# Reading a nanobody interface on a DUF1795 protein

An arginine stands on a helix of our target, a DUF1795 domain-containing protein from Planctomycetota, at a site it shares with alanines, prolines, isoleucines and a cluster of aspartates. What should a 117-residue nanobody offer such a surface? Every structure and outcome here is a model's prediction, plausible but untested by experiment.

Target sequence: MPATFEGFGLKLLYPDNWTLAPRGEDEGDQGLTLELPTGGFLSIETLPITRGDDEILSEIDEMLREQYGSIESHEVQLDGADDNERAVDLSFYHLDLVVFSRVVLLDAPASTRDQMPIAGRLLIQFQAESRDFDANELVFTALLKQIRDT

Starting nanobody: QLQLVESGGGLVQAGGSLRLSCTASGSNYDMGWFRQGPGKEREFVAYIDYDSGSTYYADSVKGRFTISRDNAKNTLYLQMNSLKSEDTAVYYCAARVESSGRFRLVWGKGTRVTVSS

The two are predicted to dock like this:
Amino acid sequence: MPATFEGFGLKLLYPDNWTLAPRGEDEGDQGLTLELPTGGFLSIETLPITRGDDEILSEIDEMLREQYGSIESHEVQLDGADDNERAVDLSFYHLDLVVFSRVVLLDAPASTRDQMPIAGRLLIQFQAESRDFDANELVFTALLKQIRDT
Amino acid sequence: QLQLVESGGGLVQAGGSLRLSCTASGSNYDMGWFRQGPGKEREFVAYIDYDSGSTYYADSVKGRFTISRDNAKNTLYLQMNSLKSEDTAVYYCAARVESSGRFRLVWGKGTRVTVSS
Repeated sequence: MPATFEGFGLKLLYPDNWTLAPRGEDEGDQGLTLELPTGGFLSIETLPITRGDDEILSEIDEMLREQYGSIESHEVQLDGADDNERAVDLSFYHLDLVVFSRVVLLDAPASTRDQMPIAGRLLIQFQAESRDFDANELVFTALLKQIRDT
Repeated sequence: QLQLVESGGGLVQAGGSLRLSCTASGSNYDMGWFRQGPGKEREFVAYIDYDSGSTYYADSVKGRFTISRDNAKNTLYLQMNSLKSEDTAVYYCAARVESSGRFRLVWGKGTRVTVSS
């Protein structure tokens, strides 16, 4: 049976063996992180209009390079994306495993105004070891569809 | 369909001032200014919330630029003082529009500002 998350303008059905991560006081109420039982994660965050897409993508690239060393990245076009959605696939090594990260930027639901008056975009990141990524890619696609349809 | 038309760009000496205007074909939008310098990505400059009148500024322009609006004329302004060469850019007016339950920016065509040293 799927579990349900509802908050910051979203309602999501997700696998009940994925864990909703606890949020600290300083993380605010503009996002969530779901943890896979196998060690990956899916995160969603509302970004203000004051942050540009390229700025955010560069920050993620720099952060991953700083933590993991060499990374490969390229922009991708996901099935079902509208003209304002952007996605970047990144890959890198961690403890001799290949890790995939998919970063998606899309327009924020208008209901996010209640928590962030200057809301602009949603930032979605799905990251897992390559085999776990592949095994859960259809779940990610279904979650992304729910987010797009909000 | 919302239309945004910028004006007021031009050539100005460093230390000078310019005022940009943006006339919107509709009302009740949160609006802002963004800019794109030579070889750079488009970046946020200033934003004003329609309902509250709250203003937001990029750190690089705080104290020098002032955003304001005249709701009766559907016109957004950017007063730019103490201009520096790094302010050289195409300045874009933007409005945050709700479409299909989601926010999207609508952009003007831009107005060029060149600050000479």

Numbering runs sequentially along each chain, without an antibody scheme. Mutations are always in the binder, and each step is made on, and compared with, the working design, meaning the best so far.

## The face against target Ile49 and Ile118

Can you tell whether Tyr47Gly gives the target a stronger partner?

Prediction: No, a far weaker one. Binder Tyr47, on the strand leading into the CDR2 loop, rests against target Ile49 and Ile118. With glycine, the model finds no reliable placement for the binder. Removing the side chain probably leaves this hydrophobic patch uncovered and may loosen the strand.

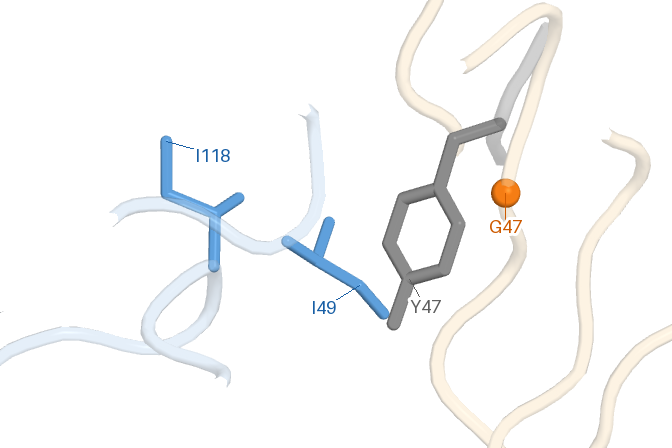
Tyr47Gly beside target Ile49 and Ile118, with the old side chain in gray, the new residue in orange and the target's residues in blue. Dashes in these pictures mark polar contacts in a single prediction; a bond that most other predictions lack is treated as absent in the text.

Would Tyr47Phe strengthen the binder's grip?

Prediction: Yes, it strengthens binding. The ring still meets both target isoleucines, although binder Leu105 loses touch with target Ile49. Only a hydroxyl has gone, which suggests that a polar group is unhelpful in these greasy surroundings. Phe47 enters the working design.

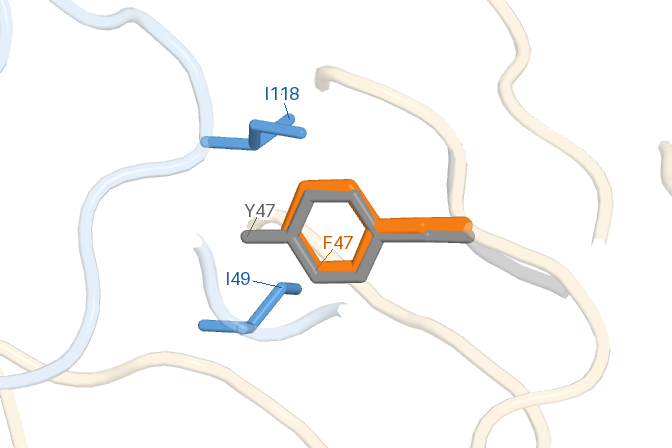
Tyr47Phe with target Ile49 and Ile118.

## The CDR3 loop and its neighbours

Does Glu98Leu strengthen binding to the target?

Prediction: No, binding gets much weaker. Both side chains at this CDR3 position lie against target Ala110. Elsewhere, binder Arg102 loses a hydrogen bond to the backbone of target Thr150, and binder Phe103 leaves target Ala119. Leucine may disturb the loop's seating by more than is repaid by two gains: binder Asp49 forms a salt bridge with target Arg113, and binder Leu105 returns to target Ile49.

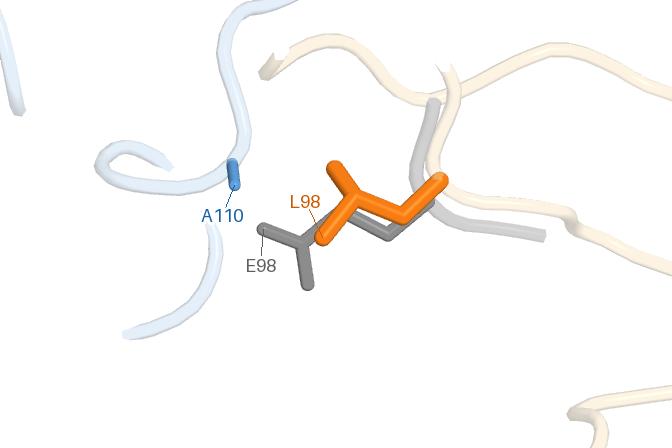
Glu98Leu beside target Ala110.

Is binding enhanced by Glu98Val together with Ser100Lys?

Prediction: Yes, it is enhanced. Binder Val98 keeps the contact with target Ala110, while neither serine nor lysine at position 100 holds on to the target. Given leucine's result, hydrophobicity alone is a poor explanation. Perhaps the shorter, beta-branched valine suits the loop, but we cannot separate its share from lysine's. Both are carried forward.

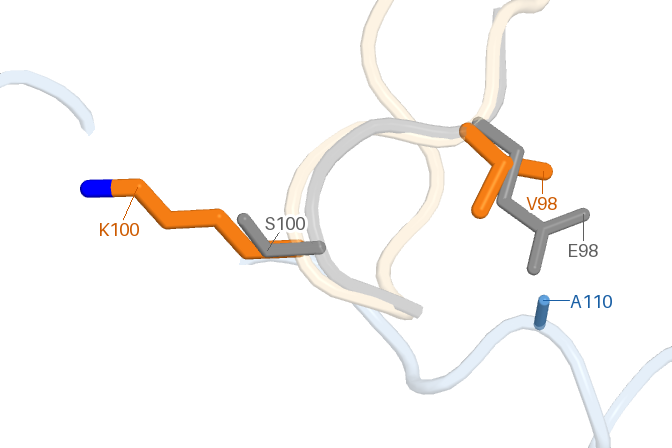
Glu98Val and Ser100Lys with target Ala110.

How would you rate Arg102Trp for binding?

Prediction: Very harmful, most likely. Binder Arg102 hydrogen-bonds to the backbone of target Asp107, Ile147 and Arg148, and lies along target Asp107 to Pro109. The tryptophan variant has no dependable bound arrangement. A broad, rigid ring with a single hydrogen-bond donor probably cannot fit where the flexible arginine does.

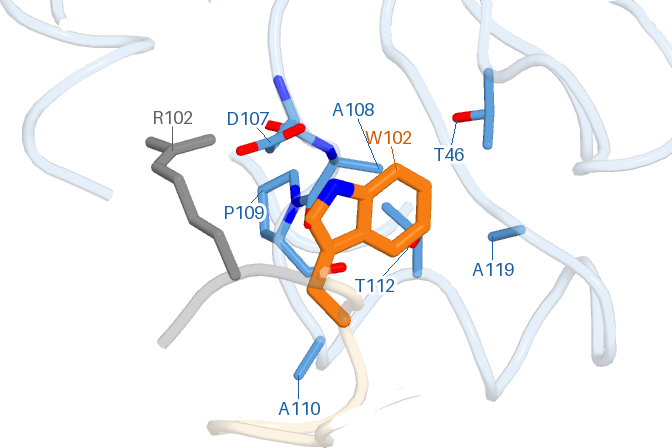
Arg102Trp laid onto the earlier design's pose, near target Asp107, Ala108, Pro109 and Ala110.

Do Phe47Tyr and Arg96Asn give the target a stronger partner?

Prediction: No, a much weaker one. Binder Arg96, early in CDR3, hydrogen-bonds to the backbone of target Pro117 and Ala119, and asparagine may be too short to do so. Tyrosine also brings back the less favored hydroxyl beside the target isoleucines. The model cannot place this variant with confidence, and both mutations may contribute.

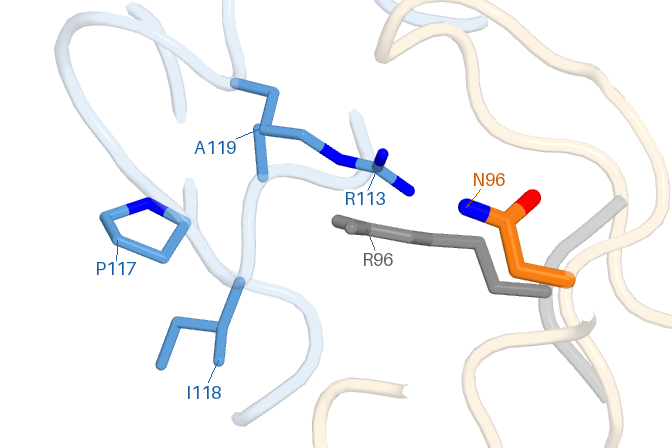
Arg96Asn laid onto the earlier design's pose, with target Arg113, Pro117, Ile118 and Ala119.

Would Asp49Leu with Phe103Leu tighten the grip?

Prediction: Yes, the grip tightens. Binder Leu103 preserves phenylalanine's backbone hydrogen bond to target Ala108 and its packing on Ala110, Arg113 and Ala119. In CDR2, binder position 49 goes from grazing target Arg113 to grazing Pro117. Binder Arg96 now leans on target Arg113, while binder Phe44 and Phe47 lose contact with target Ile49 and Ile118, respectively. The pair may let CDR3 settle more comfortably, and both mutations join the working design.

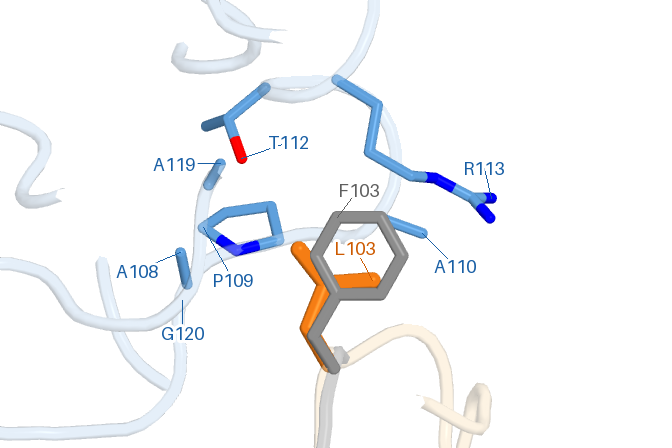
Phe103Leu among target Ala108, Ala110, Arg113 and Ala119.

Does combining Arg96Met and Arg104Gln strengthen binding?

Prediction: No, binding gets far weaker. Binder Arg104 forms salt bridges with target Asp82, Asp83 and Asp107, which neutral glutamine cannot do. Methionine likewise lacks the donors that binder Arg96 offers the target backbone. The binder shifts, leaving its Met96 on target Pro48 and its Gln104 brushing target Glu27 and Glu45. Together, the arginines appear to set the binder's position.

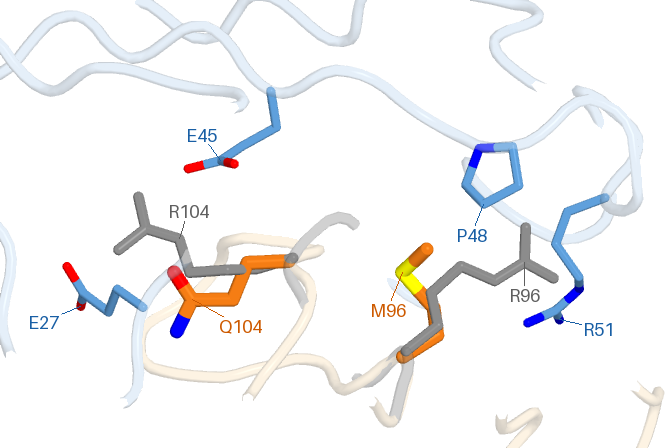
Arg96Met and Arg104Gln, with the old binder laid onto the variant's pose, near target Glu27, Glu45, Pro48 and Arg51.

## The loop at target Pro117 and the surface around it

Is binding enhanced by Leu49Ile plus Tyr56Met?

Prediction: No, it is diminished. Binder Ile49 rests more fully on target Pro117 than leucine does. Binder Met56, on the strand leaving CDR2, keeps tyrosine's contact with target Ile118 and adds Thr50. These contacts do not explain the decline.

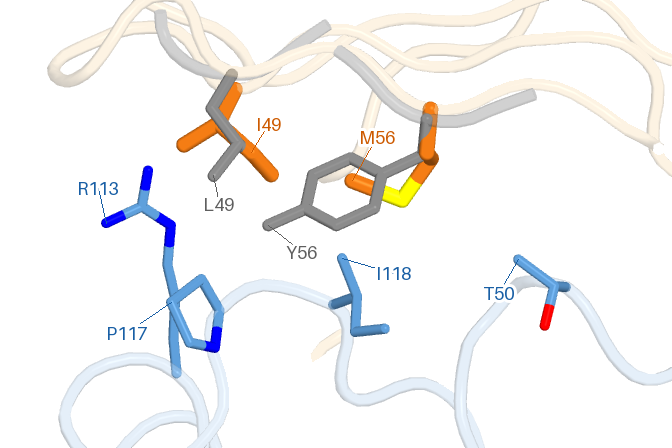
Leu49Ile and Tyr56Met with target Thr50, Arg113, Pro117 and Ile118.

How would you rate Tyr56Thr paired with Arg96Pro?

Prediction: Severely harmful, most likely. No convincing complex emerges. Threonine offers target Ile118 less surface than tyrosine, while proline cannot replace arginine's hydrogen bonds to target Pro117 and Ala119 and may distort CDR3.

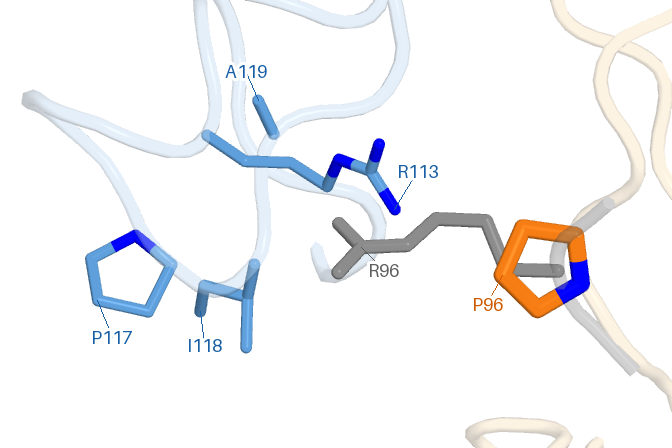
Arg96Pro laid onto the earlier design's pose, beside target Arg113 and Pro117 to Ala119.

Would you say Phe47Val and Arg102His give the target a stronger partner?

Prediction: No, a roughly equivalent one. Binder Val47 still reaches target Ile49. Binder His102 keeps arginine's packing and its hydrogen bonds to the backbone of target Asp107 and Arg148, losing those to Ile147 and Thr150. In this pairing, smaller side chains seem to preserve enough of each role. The working design retains Phe47 and Arg102.

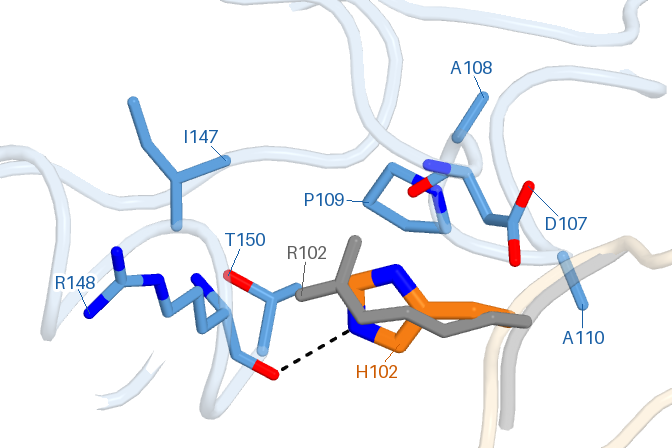
Arg102His with target Asp107 to Ala110, Ile147, Arg148 and Thr150.

Would Leu49Ile with Tyr56Asp strengthen the grip?

Prediction: No, the grip weakens. Binder Ile49 meets target Pro117, and binder Asp56 puts a charge against hydrophobic target Ile118, a plausible cost. Binder Asp30 and Asp51 gain salt bridges to target Arg113, but binder Arg96 comes off that residue and binder Leu103 comes off target Ala119. Since both variants containing Leu49Ile fall behind, it may also be responsible.

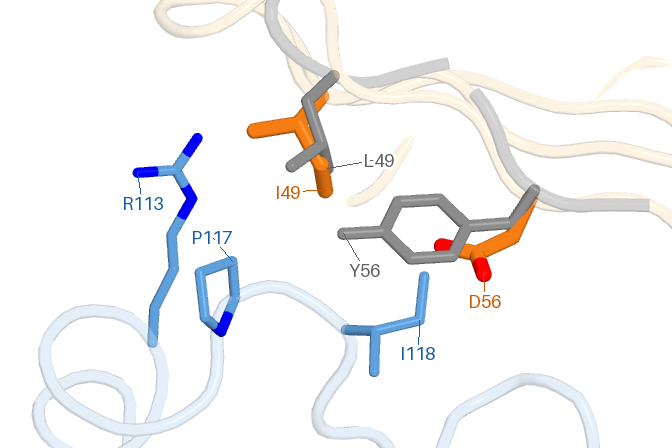
Leu49Ile and Tyr56Asp near target Arg113, Pro117 and Ile118.

Does Arg96Gln plus Leu103Tyr strengthen binding?

Prediction: No, binding gets much weaker. Binder Gln96 still hydrogen-bonds to the backbone of target Ala119, but gives up Pro117 and Arg113. Binder Tyr103 gains a hydrogen bond to the backbone of target Ala110 and loses its packing on Ala119. Shorter reach at one position and extra bulk at the other could each matter, despite a new salt bridge from binder Asp30 to target Arg113.

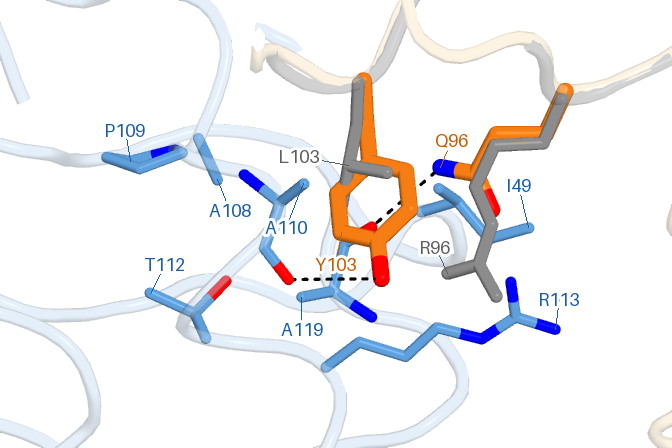
Arg96Gln and Leu103Tyr among target Ala108, Ala110, Arg113 and Ala119.

Is binding enhanced by Leu49Arg together with Tyr50Trp?

Prediction: No, it is diminished. Binder Arg49 lies against target Pro117 and Arg113 and hydrogen-bonds to the latter's backbone, bringing positive charges close together. Binder Trp50 only skims target Arg113, where tyrosine has no lasting contact, and binder Arg96 stops packing there. Charge repulsion may outweigh the added contacts, although tryptophan's part is unknown.

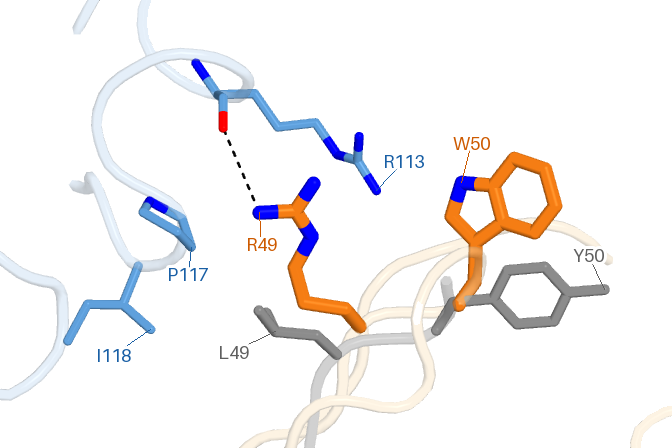
Leu49Arg and Tyr50Trp with target Arg113, Pro117 and Ile118.

How would you rate Tyr56Trp?

Prediction: Neutral, most likely. The larger ring stays on target Ile118 and extends to Pro117. Either aromatic side chain seems to cover this patch adequately, and the working design keeps Tyr56.

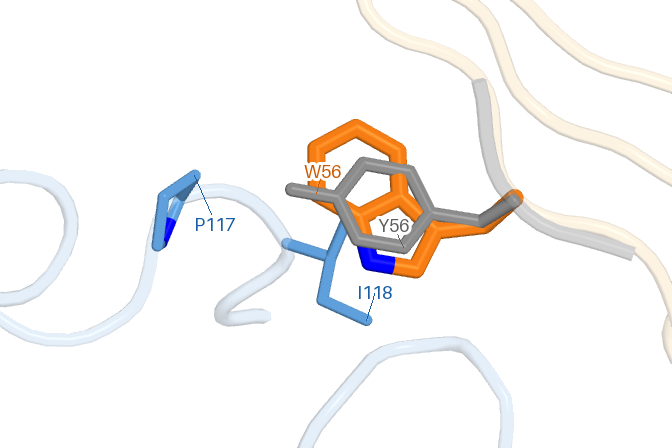
Tyr56Trp beside target Pro117 and Ile118.

## CDR3 along target Asp107 to Arg113

Do Arg96Trp and Arg102Trp give the target a stronger partner?

Prediction: No, a far weaker one. Both binder arginines hydrogen-bond to target backbone, and with bulky rings in their place the model settles on no credible complex. Arg102Trp is already very damaging alone, so we learn little about Arg96Trp itself.

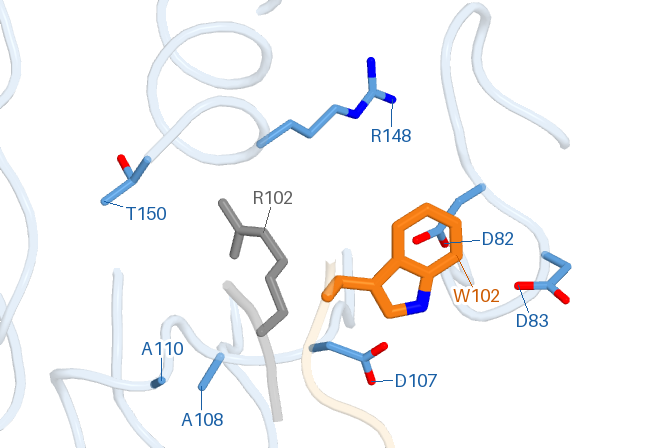
Arg102Trp laid onto the earlier design's pose, near target Asp107, Ala108, Arg148 and Thr150.

Would Leu103Pro strengthen the binder's hold?

Prediction: No, it greatly weakens the hold. Binder Leu103 pairs its backbone with that of target Ala108 and nestles against Ala110, Arg113 and Ala119. The proline variant cannot be reliably positioned. Proline has no amide hydrogen and restricts the chain's shape, so it probably breaks that pairing.

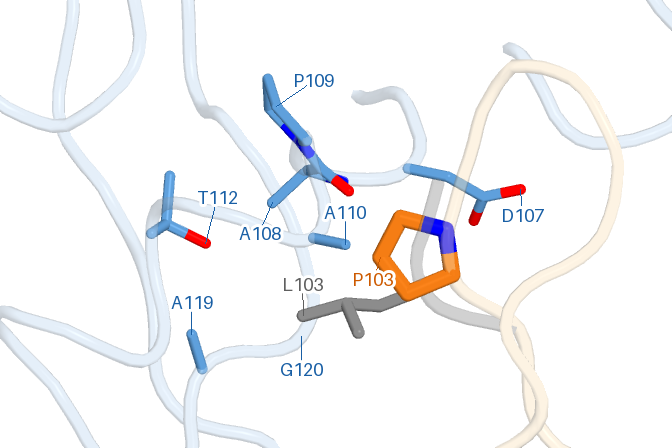
Leu103Pro laid onto the earlier design's pose, with target Ala108, Ala110 and Ala119.

Does Leu49Asp with Val98Glu strengthen binding?

Prediction: No, binding gets weaker. Both positions return to their starting residues. Binder Asp49 loses leucine's light touch on target Pro117, while binder Glu98 stays on target Ala110 and gains a salt bridge to Arg113. Binder Phe34, Phe44 and Phe47 also gain packing on the target isoleucines, so the contacts do not account for the result. One possibility is the cost of drawing water away from charged groups.

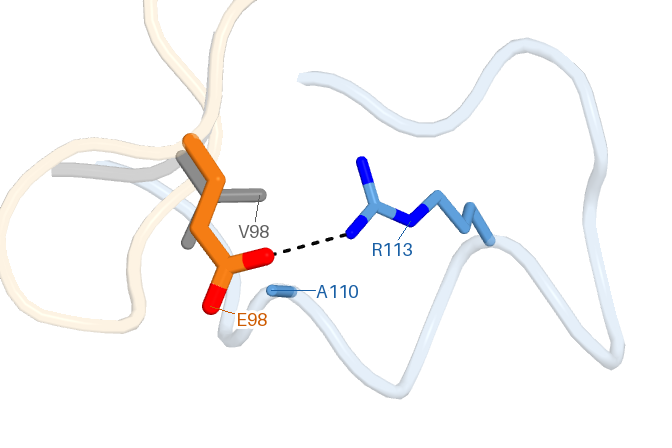
Val98Glu with target Ala110 and Arg113.

## The whole interface

The best design carries Tyr47Phe, Asp49Leu, Glu98Val, Ser100Lys and Phe103Leu. It is predicted to bind far better than the start, and its interface is modelled with confidence.

Final nanobody: QLQLVESGGGLVQAGGSLRLSCTASGSNYDMGWFRQGPGKEREFVAFILYDSGSTYYADSVKGRFTISRDNAKNTLYLQMNSLKSEDTAVYYCAARVVSKGRLRLVWGKGTRVTVSS

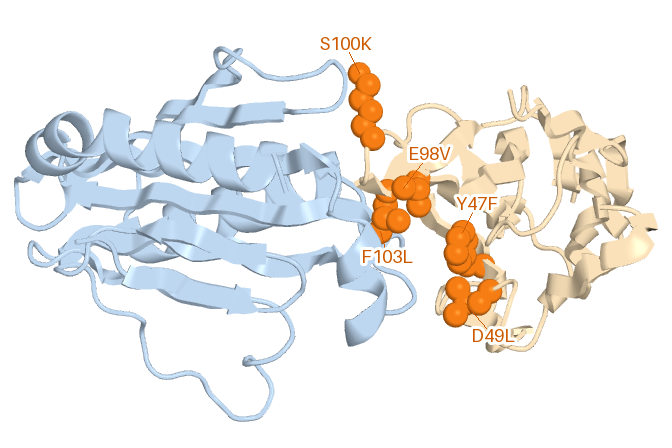
The final complex, with the target in pale blue, the binder in pale orange and the side chains that differ from the start as orange spheres.

So what does this target want? The predictions favor a CDR3 that engages its exposed backbone. Binder Gly101 and Leu103 pair with target Ala110 and Ala108, binder Arg96 reaches target Pro117 and Ala119, and binder Arg102 reaches target Asp107 and the chain's end. Binder Arg104 supplies a positive charge for the aspartate cluster, though it is never varied alone.

Around those anchors, the predictions favor hydrophobic binder side chains of suitable shape: phenylalanine at 47, tyrosine or tryptophan at 56, valine at 98 alongside Lys100, and leucines together at 49 and 103. Val47 with His102 is tolerated.

They argue against glycine at 47, leucine at 98, tryptophan at 102 and proline at 103. Every variant that replaces binder Arg96 also fares far worse, though each carries a second mutation. As for the conspicuous target Arg113, every variant that gains a salt bridge to it is predicted to bind less well, while the favored design packs against it and hydrogen-bonds to the backbone nearby.